# Mutating a nanobody against an SRPBCC family protein

A lone aspartate supplied the only acidic side chain at this site on an SRPBCC family protein from Comamonadaceae, amid largely nonpolar helix and glycine-rich loops. Every structure and binding outcome below was computed, not measured.

Target: MFTVSCVEDMRCSPLAAFGYAGDYANDSAWRRGVLSMAYESGGPVAPGARTREIFRVMGLRTVILAEVTDYTPGRTAFRTVSGPVRCDGSREFCAGPLGTRFTYTLNVRDTGPFRPLEPLISFLLARQVPADLRRLKLRLEAGL

Starting nanobody: EVQLVESGGGLVQAGGSLRLSCVASGITFRYYEMAWYRQPPGNERDWVATIRPYSTYYADSVKGRFTVSRDNAKNTLYLQMNSLEPEDTATYYCWDNVGQIWGQGTLVTVSS

The predicted pose of the binder on its target:
């Protein structure tokens, strides 16, 4: 198991950043490899709400089901329910030097059959996550 | 303390339109998730529509007829209801998902 944590400072208010990047339905716009992301229910988000993500890695399409475990102003968290690996994570949006300090945390709990590749997976995610956050930053700052 | 006050309900004929308002007091609710629910006579509350800062969602029964919106400067949530049907008769409630707060409701009656 391992953790990837990344901080990105963005020129927008924390609640504006939370409104966009705290809504998992927007993930396909800034997380590379996400082909689609949608809530399985139409009601207001609460702990227990589920998302269905279609993710592509190395040409393979994978369905990931997750459950929201926390949803409050400026913070959301999730855990996987179904998918190739077991993860949980959080997104926190606080006041920062440019307006918002966004903290993105991903905890990889079990890589299952890929455990021998865990050091490589950790290395690749440590590069991918900052790139995704940079893309998010550019999108939010462009929509001033 | 946050309070939600709905208004704009009334009697309308089928095919008509109404706009409901929900005014929040005690706190600014911009960038929050808000929703509309309705409770038909003798039934449980049903979800109608959800608004987030950059997205909206609707129950299948109202999709294309109802539009949820907000004016953050006025702390006001709106529900525009068009092409009303007798089945839309209900008490409509505003819901603040972050504060877990209901409004008092406004009655909409659609006559055939």
């Amino acid at each position: 198991m391992f953790t990837v944590s990344c901080v990105e400072d963005m020129r927008c208010s924390p609640l504006a950043a939370f409104g966009y990047a705290g809504d998992y339905a927007n993930d396909s716009a800034w997380r590379r490899g996400v082909l689609s992301m949608a809530y399985e229910s139409g009601g207001p988000v609460a702990p227990g709400a589920r998302t269905r993500e279609i993710f592509r890695v190395m040409g393979l399409r994978t369905v990931i089901l997750a459950e929201v475990t926390d949803y409050t102003p400026g913070r959301t968290a999730f855990r996987t329910v179904s998918g190739p690996v077991r993860c949980d994570g959080s997104r926190e949006f606080c006041a920062g030097p440019l307006g918002t300090r966004f903290t993105y945390t991903l905890n990889v709990r079990d890589t299952g059959p890929f455990r021998p590749l865990e050091p490589l997976i950790s290395f690749l995610l440590a590069r991918q996550v900052p790139a995704d956050l940079r893309r998010l930053k550019l999108r939010l700052e462009a929509g001033l | 303390e946050v309070q939600l006050v709905e208004s704009g309900g009334g009697l309308v004929q089928a095919g008509g339109s109404l706009r409901l308002s929900c005014v929040a007091s005690g706190i600014t609710f911009r960038y929050y998730e808000m929703a509309w629910y309705r409770q038909p006579p003798g039934n449980e509350r049903d979800w109608v529509a959800t608004i987030r800062p950059y997205s909206t969602y609707y129950a299948d029964s109202v999709k294309g007829r109802f539009t949820v919106s907000r004016d953050n400067a006025k702390n006001t949530l709106y529900l525009q209801m068009n092409s009303l049907e007798p089945e839309d008769t209900a008490t409509y409630y505003c819901w603040d998902n972050v504060g877990q707060i209901w409004g008092q409701g406004t009655l909409v009656t659609v006559s055939s």

Numbering is sequential along each chain, not an antibody scheme. Mutated residues are always the binder's, and the partners they touch are the target's. Each mutant was built on and compared with the reference, the best design up to then.

## Tyr32→Phe + Glu33→Pro + Gly99→Leu + Gln100→Lys

In CDR1, Tyr32 rested on target Leu15, while Glu33 lay against Pro44 and Val45, hydrogen-bonding to the latter's backbone. CDR3's Gly99 and Gln100 had no steady partners.

Once these mutations were introduced, the predicted verdict was a large improvement, making this the reference. Phe32 covered Leu15 and Gly19, Leu99 joined it on Leu15, Pro33 grazed Gly19, Asp23 and Tyr71, and Lys100 brushed Tyr71. Burying more nonpolar helix surface probably helped, though no mutation was isolated.

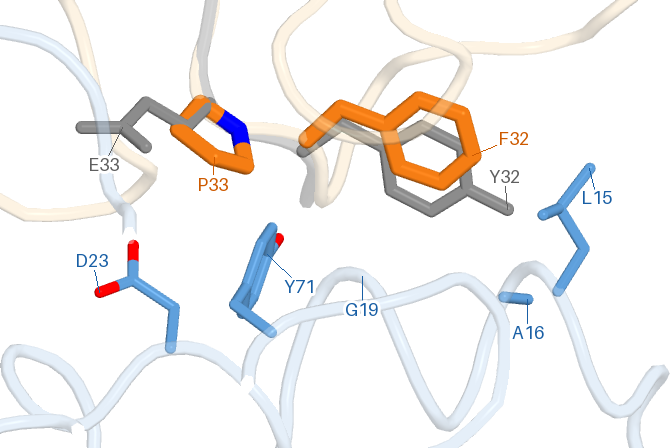
Glu33→Pro and Tyr32→Phe near Leu15, Gly19 and Asp23, with the old binder overlaid on the new pose (old side chains gray, new orange, target blue). Throughout, dashed lines are the polar contacts of just the one model drawn; some don't hold up in repeat predictions, and the text doesn't count them.

## Arg30→Lys + Tyr31→Phe

CDR1's Arg30 skimmed Gly143. Tyr31 contacted Ala16, Tyr20, Gly143 and Leu144, and hydrogen-bonded to the Gly143 backbone.

With this pair, the binder was expected to bind about as before, so the reference stayed. Phe31 lost that bond but reached Leu140, while Lys30 bonded to Gly143 instead, plausibly an even trade.

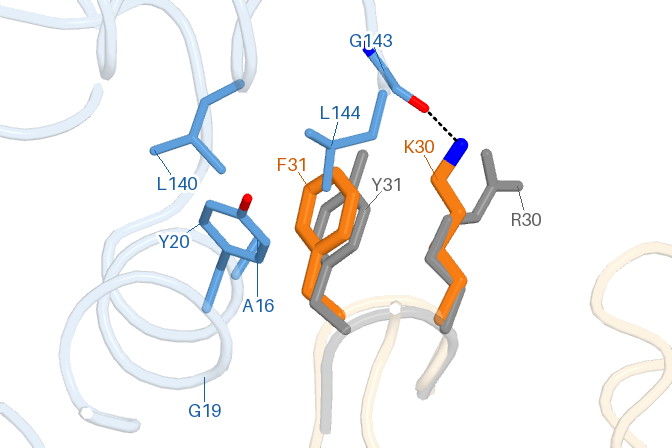
Tyr31→Phe and Arg30→Lys near Leu140 and Gly143.

## Tyr31→Phe + Phe32→Leu

Tyr31 sat between Ala16 and the target's C-terminus, and Phe32 lay across Leu15 and Gly19.

Against the reference, this mutant showed a large loss of predicted affinity. Leu32 only brushed its partners, Leu99 left Leu15, and Phe31 lost Tyr20. Since Phe31 had just been tolerated, leucine was the likelier culprit: glycine leaves the helix surface exposed, which suits a flat ring.

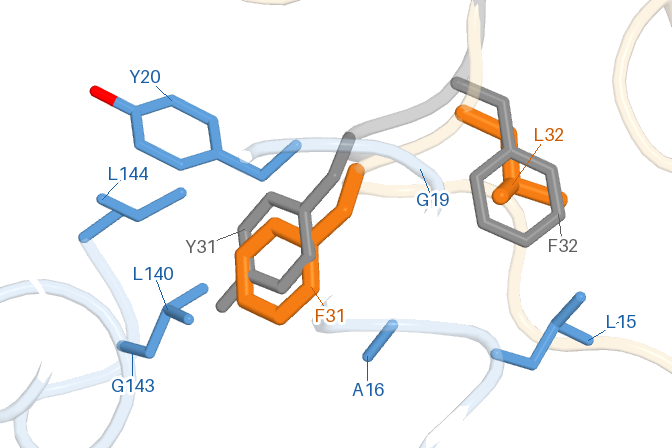
Tyr31→Phe and Phe32→Leu near Leu15, Ala16 and Gly19.

## Thr28→Ser + Tyr31→Phe

CDR1's Thr28 had no steady contact, and Tyr31 still bonded to Gly143.

When both went in, the computed verdict was an improvement, and they were carried forward. Phe31 touched Ala16, Leu140, Gly143 and Leu144, a greasy patch suited to a ring without a hydroxyl. Ser28 made no steady contact either, so the contacts left unclear why this pairing beat the one with Lys30.

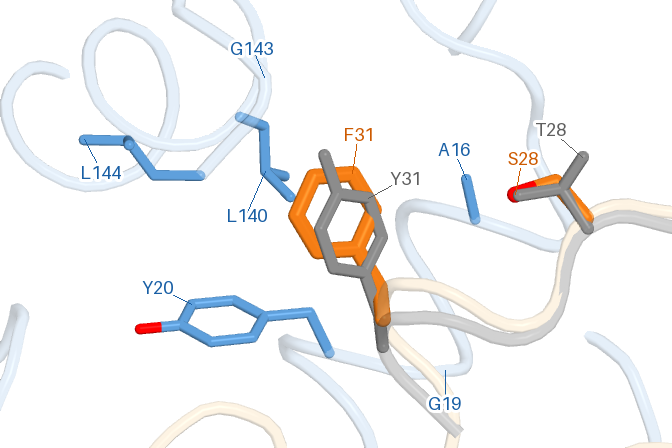
Tyr31→Phe and Thr28→Ser, with Ala16, Leu140 and Leu144.

## Tyr57→Leu + Asn97→Met

CDR2's Tyr57 leaned on Gly42. CDR3's Asn97 touched Pro44 and Val45 and bonded to the Val45 backbone.

With these mutations, modelled binding was about unchanged, and neither was kept. Leu57 and Met97 only grazed the target, suggesting that the lost loop contacts were dispensable or offset.

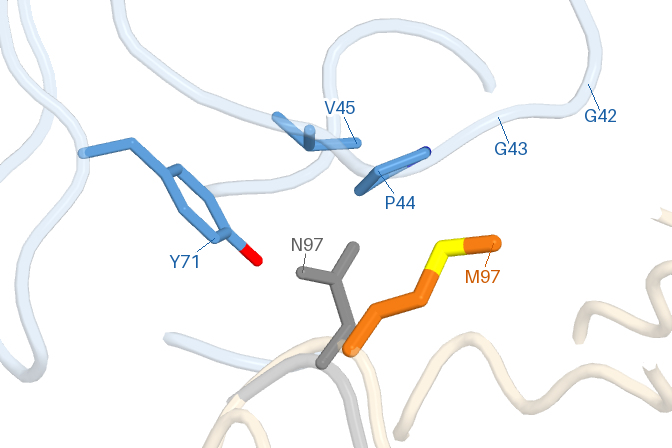
Asn97→Met near Pro44, Val45 and Tyr71.

## Arg30→Lys + Tyr57→Asn

Arg30 now hydrogen-bonded to the Gly143 backbone, and Tyr57 remained on Gly42.

Relative to the reference, the mutant showed a large gain in predicted affinity and replaced it. Lys30 kept the bond, Asn57 had no steady partner, and binder Ala35 met Pro44. Shedding the bulky ring may have let the binder settle, although Leu57 had brought no gain in its own pairing.

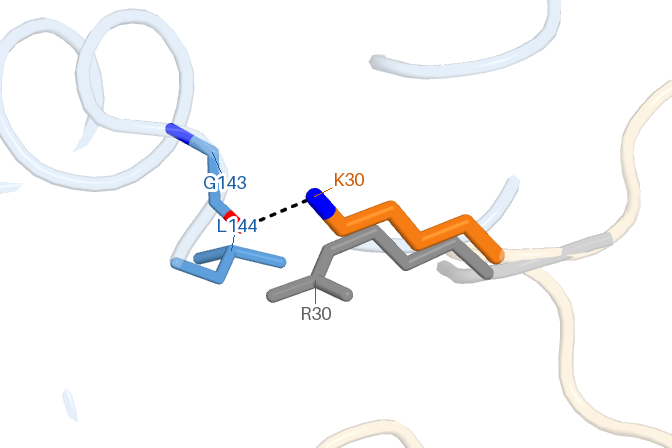
Arg30→Lys beside Gly143 and Leu144.

## Phe31→Leu + Thr50→Leu + Pro53→Gln + Val98→Phe

Phe31 occupied the Ala16/Leu140 patch, its backbone bonded to Tyr20. In CDR2, Thr50 skimmed Gly43 and Pro44, and Pro53 touched Tyr20 and Leu144. CDR3's Val98 met Phe18.

With all four introduced, the predicted verdict was severe impairment. No reliable pose emerged, so blame could not be assigned, though losing two well-placed rings may have contributed.

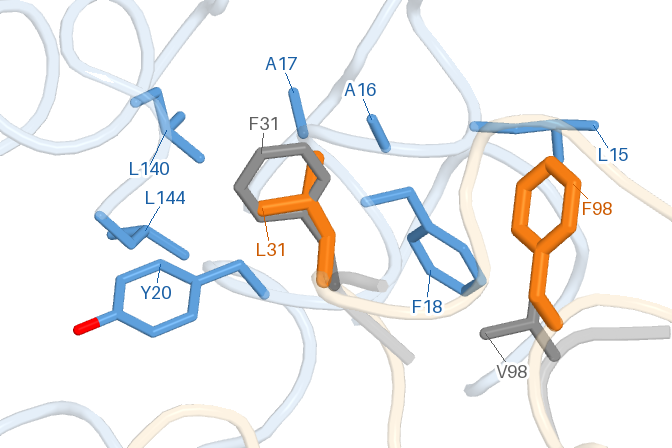
Phe31→Leu and Val98→Phe overlaid on the earlier pose, near Ala16, Phe18 and Leu140.

## Phe31→Tyr + Pro33→Met + Thr50→Ser + Tyr54→Pro

Phe31 reached Leu140, Pro33 sat on Gly19 and Asp23, and Thr50 skimmed the Pro44 loop. CDR2's Tyr54 lay against Leu144 and bonded to its backbone.

So mutated, the binder was expected to bind far less avidly. Tyr31 lost Leu140, and Pro54 made no steady contact. Met33 shifted to Pro44 and Ser50 bonded to the Gly42 backbone, apparently poor compensation for a looser hold on the helices and C-terminus.

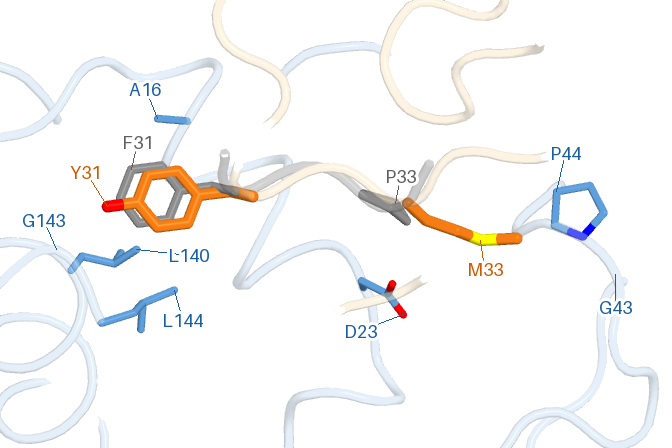
Phe31→Tyr and Pro33→Met near Asp23, Pro44 and Leu140.

## Phe32→Met + Pro33→Lys + Arg52→Asn + Leu99→Trp

Phe32 and Leu99 shared Leu15, and Pro33 covered Gly19 and Asp23. CDR2's Arg52 formed a salt bridge with Asp23 and lay along Ala25 and Tyr39.

Compared with the reference, predicted affinity fell steeply, and the binder could not be placed confidently. Neutral asparagine cannot form that salt bridge, one of several possible causes.

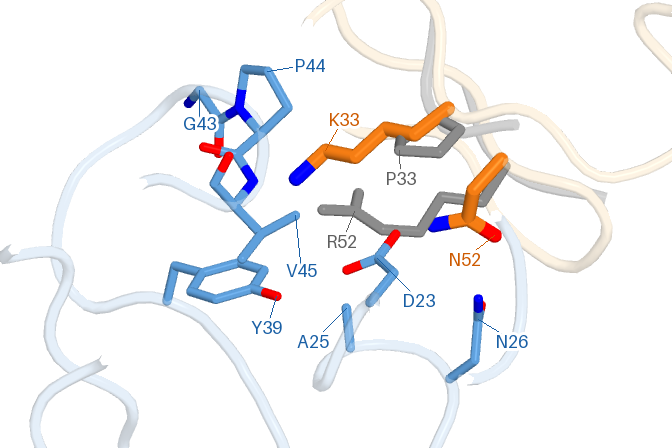
Arg52→Asn and Pro33→Lys overlaid on the earlier pose, near Asp23 and Tyr39.

## Ile27→Asp + Lys30→Gln + Arg52→Lys + Tyr54→Asn

CDR1's Ile27 brushed Leu15, Lys30 bonded to Gly143, Arg52 paired with Asp23, and Tyr54 held Leu144.

When these were introduced, the computed verdict was heavy impairment, without a trustworthy pose. Lysine kept the charge at 52 but lacks arginine's flat guanidinium group. A carboxylate near Leu15 or the missing Tyr54 ring could equally have mattered.

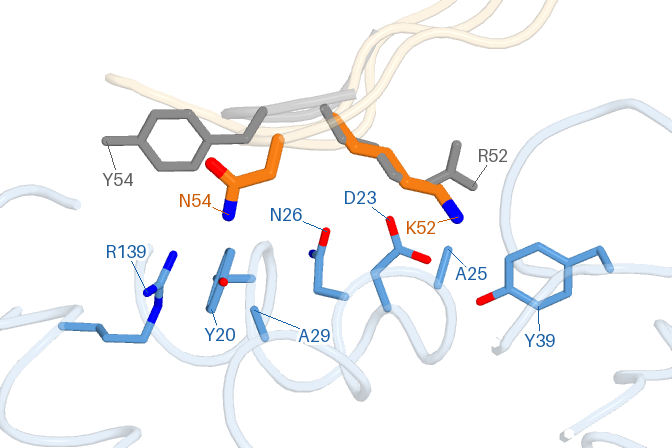
Arg52→Lys and Tyr54→Asn overlaid on the earlier pose, near Tyr20, Asp23 and Tyr39.

## Phe32→Ile + Tyr54→Ser + Asn97→Arg + Leu99→Phe

Phe32 and Leu99 flanked Leu15, Tyr54 held Leu144, and Asn97 bonded to Val45.

With this set, the binder was predicted to bind much more weakly, and its position was uncertain. Disturbing three parts of the interface together may have left too little to anchor it.

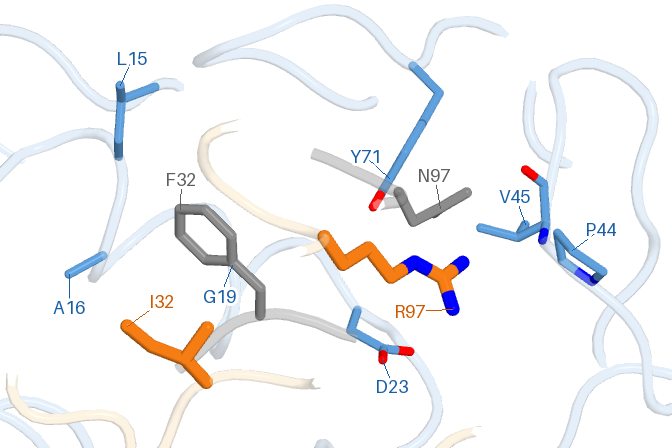
Asn97→Arg and Phe32→Ile, with Leu15, Gly19 and Val45.

## Phe32→Leu + Pro53→Val

Phe32 spanned Leu15 and Gly19, while Pro53 spanned Tyr20 and Leu144.

Against the reference, the mutant showed a plain loss of predicted affinity. Leu32 kept only Leu15 and Val53 only Tyr20, while binder Pro33 and Arg52 lost packing against Asp23. The rings may have helped seat their neighbours too.

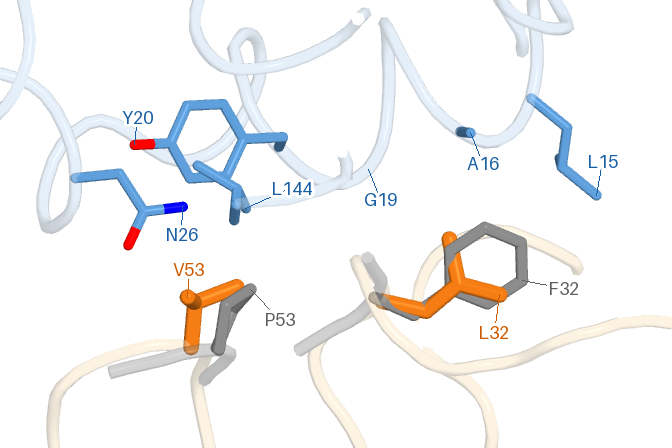
Pro53→Val and Phe32→Leu near Gly19, Tyr20 and Leu144.

## Phe32→Tyr + Thr50→Ser

Phe32 lay over Leu15 and Gly19, and Thr50 lightly touched Gly43 and Pro44.

Once both were in, the modelled verdict was a large impairment. Ser50 bonded to the Gly42 backbone, but Tyr32 lost Gly19 and binder Ala35 left Pro44. The hydroxyl may have kept the ring from lying close, though Ser50 could share the blame.

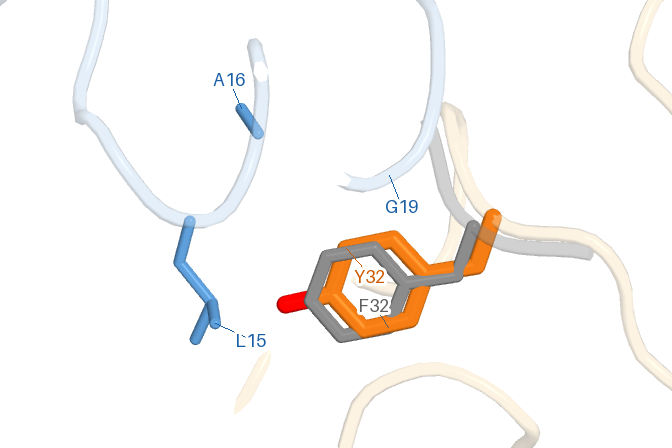
Phe32→Tyr beside Leu15, Ala16 and Gly19.

## Phe32→Leu + Pro53→Ile

Phe32 again started on Leu15 and Gly19, and Pro53 on Tyr20 and Leu144.

With these mutations, the binder was expected to bind far less tightly. The new residues missed Gly19 and Leu144, and Phe31 lost its backbone bond to Tyr20. Only position 53 differed from the milder Val53 mutant, suggesting little room for extra bulk there.

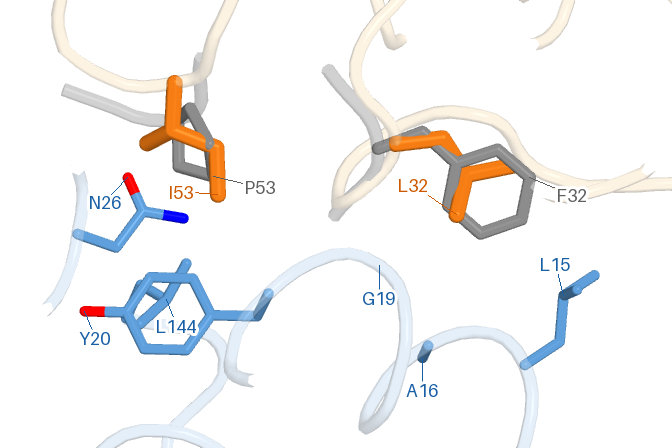
Pro53→Ile and Phe32→Leu near Leu15, Tyr20 and Leu144.

## Phe31→Gly + Phe32→Tyr

These adjacent rings covered the stretch from Leu15 and Gly19 across to Leu140 and Leu144.

Relative to the reference, computed affinity dropped sharply. Gly31 merely grazed Gly19, Tyr20 and Leu144, and Tyr32 again missed Gly19. Deleting a side chain probably left the Ala16/Leu140 patch unfilled.

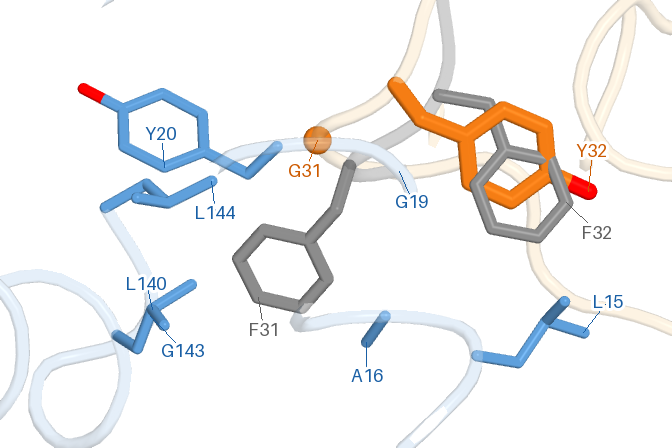
Phe31→Gly and Phe32→Tyr near Ala16, Gly19 and Leu140.

## Arg52→Tyr + Tyr54→Leu + Leu99→Val + Lys100→Met

Arg52 paired with Asp23, Tyr54 held Leu144, Leu99 touched Leu15, and Lys100 brushed Tyr71.

When these went in, the predicted verdict was severe impairment, with no dependable pose. Losing the salt bridge was a plausible cause, though the shorter side chains at 54 and 99 were suspects too.

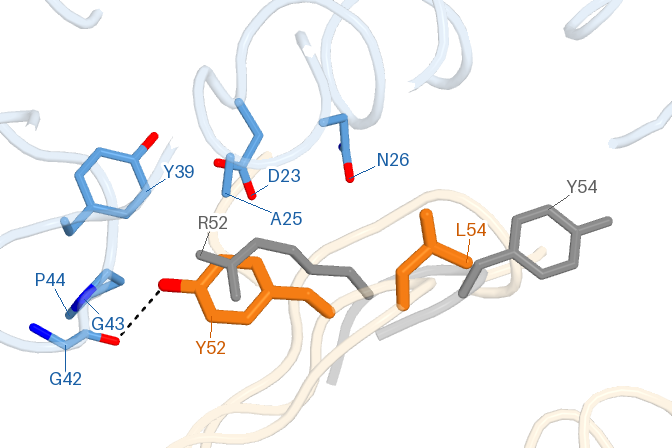
Arg52→Tyr and Tyr54→Leu, with Asp23, Ala25 and Tyr39.

## Phe31→Met + Phe32→Tyr + Pro33→Tyr + Lys100→Tyr

Phe31, Phe32 and Pro33 tracked the target from Leu15 to Asp23, while Lys100 skimmed Tyr71.

With this combination, the binder was expected to bind far more weakly, and no convincing complex was found. Replacing the whole close-fitting CDR1 stretch probably spoiled its match to the helix.

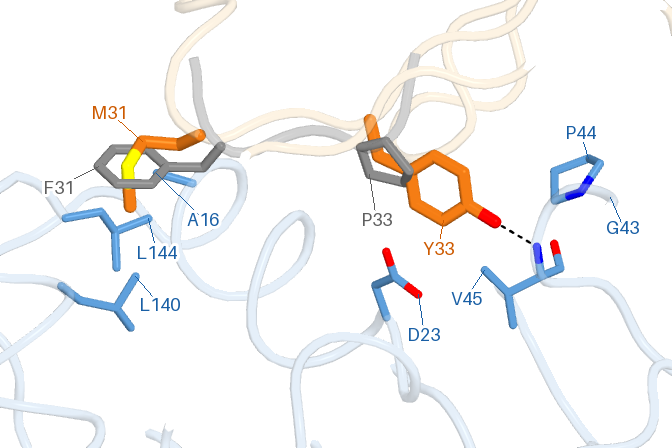
Pro33→Tyr and Phe31→Met, with Ala16, Asp23 and Leu140.

## What the target wants from a binder

The best design was the Arg30→Lys + Tyr57→Asn mutant, which also inherited Ser28, Phe31, Phe32, Pro33, Leu99 and Lys100. It had a confidently modelled interface and far better predicted binding than the start.

Final nanobody: EVQLVESGGGLVQAGGSLRLSCVASGISFKFFPMAWYRQPPGNERDWVATIRPYSTNYADSVKGRFTVSRDNAKNTLYLQMNSLEPEDTATYYCWDNVLKIWGQGTLVTVSS

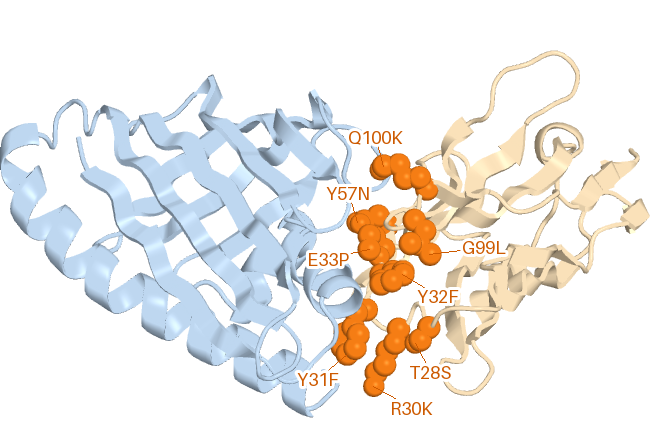
The final complex, with the target pale blue, the binder pale orange and side chains differing from the start as orange spheres.

The predictions favored a close, nonpolar fit to the helices: Phe31 on target Ala16 and Leu140, Phe32 across Leu15 and Gly19, Leu99 on Leu15, and compact prolines at 33 and 53. Around that core, they favored Arg52 opposite Asp23, with Lys30 and Tyr54 bonding to the C-terminal backbone. Binder positions 57 and 97, facing the Pro44 loop, appeared more forgiving.

They disfavored aliphatic residues or tyrosine at 32, branched bulk at 53, loss of the ring at 31 or 54, and replacement of Arg52. Extra hydrogen bonds to Gly42 never rescued weakened helix packing. Because the mutations always came in groups, these preferences remained inferences.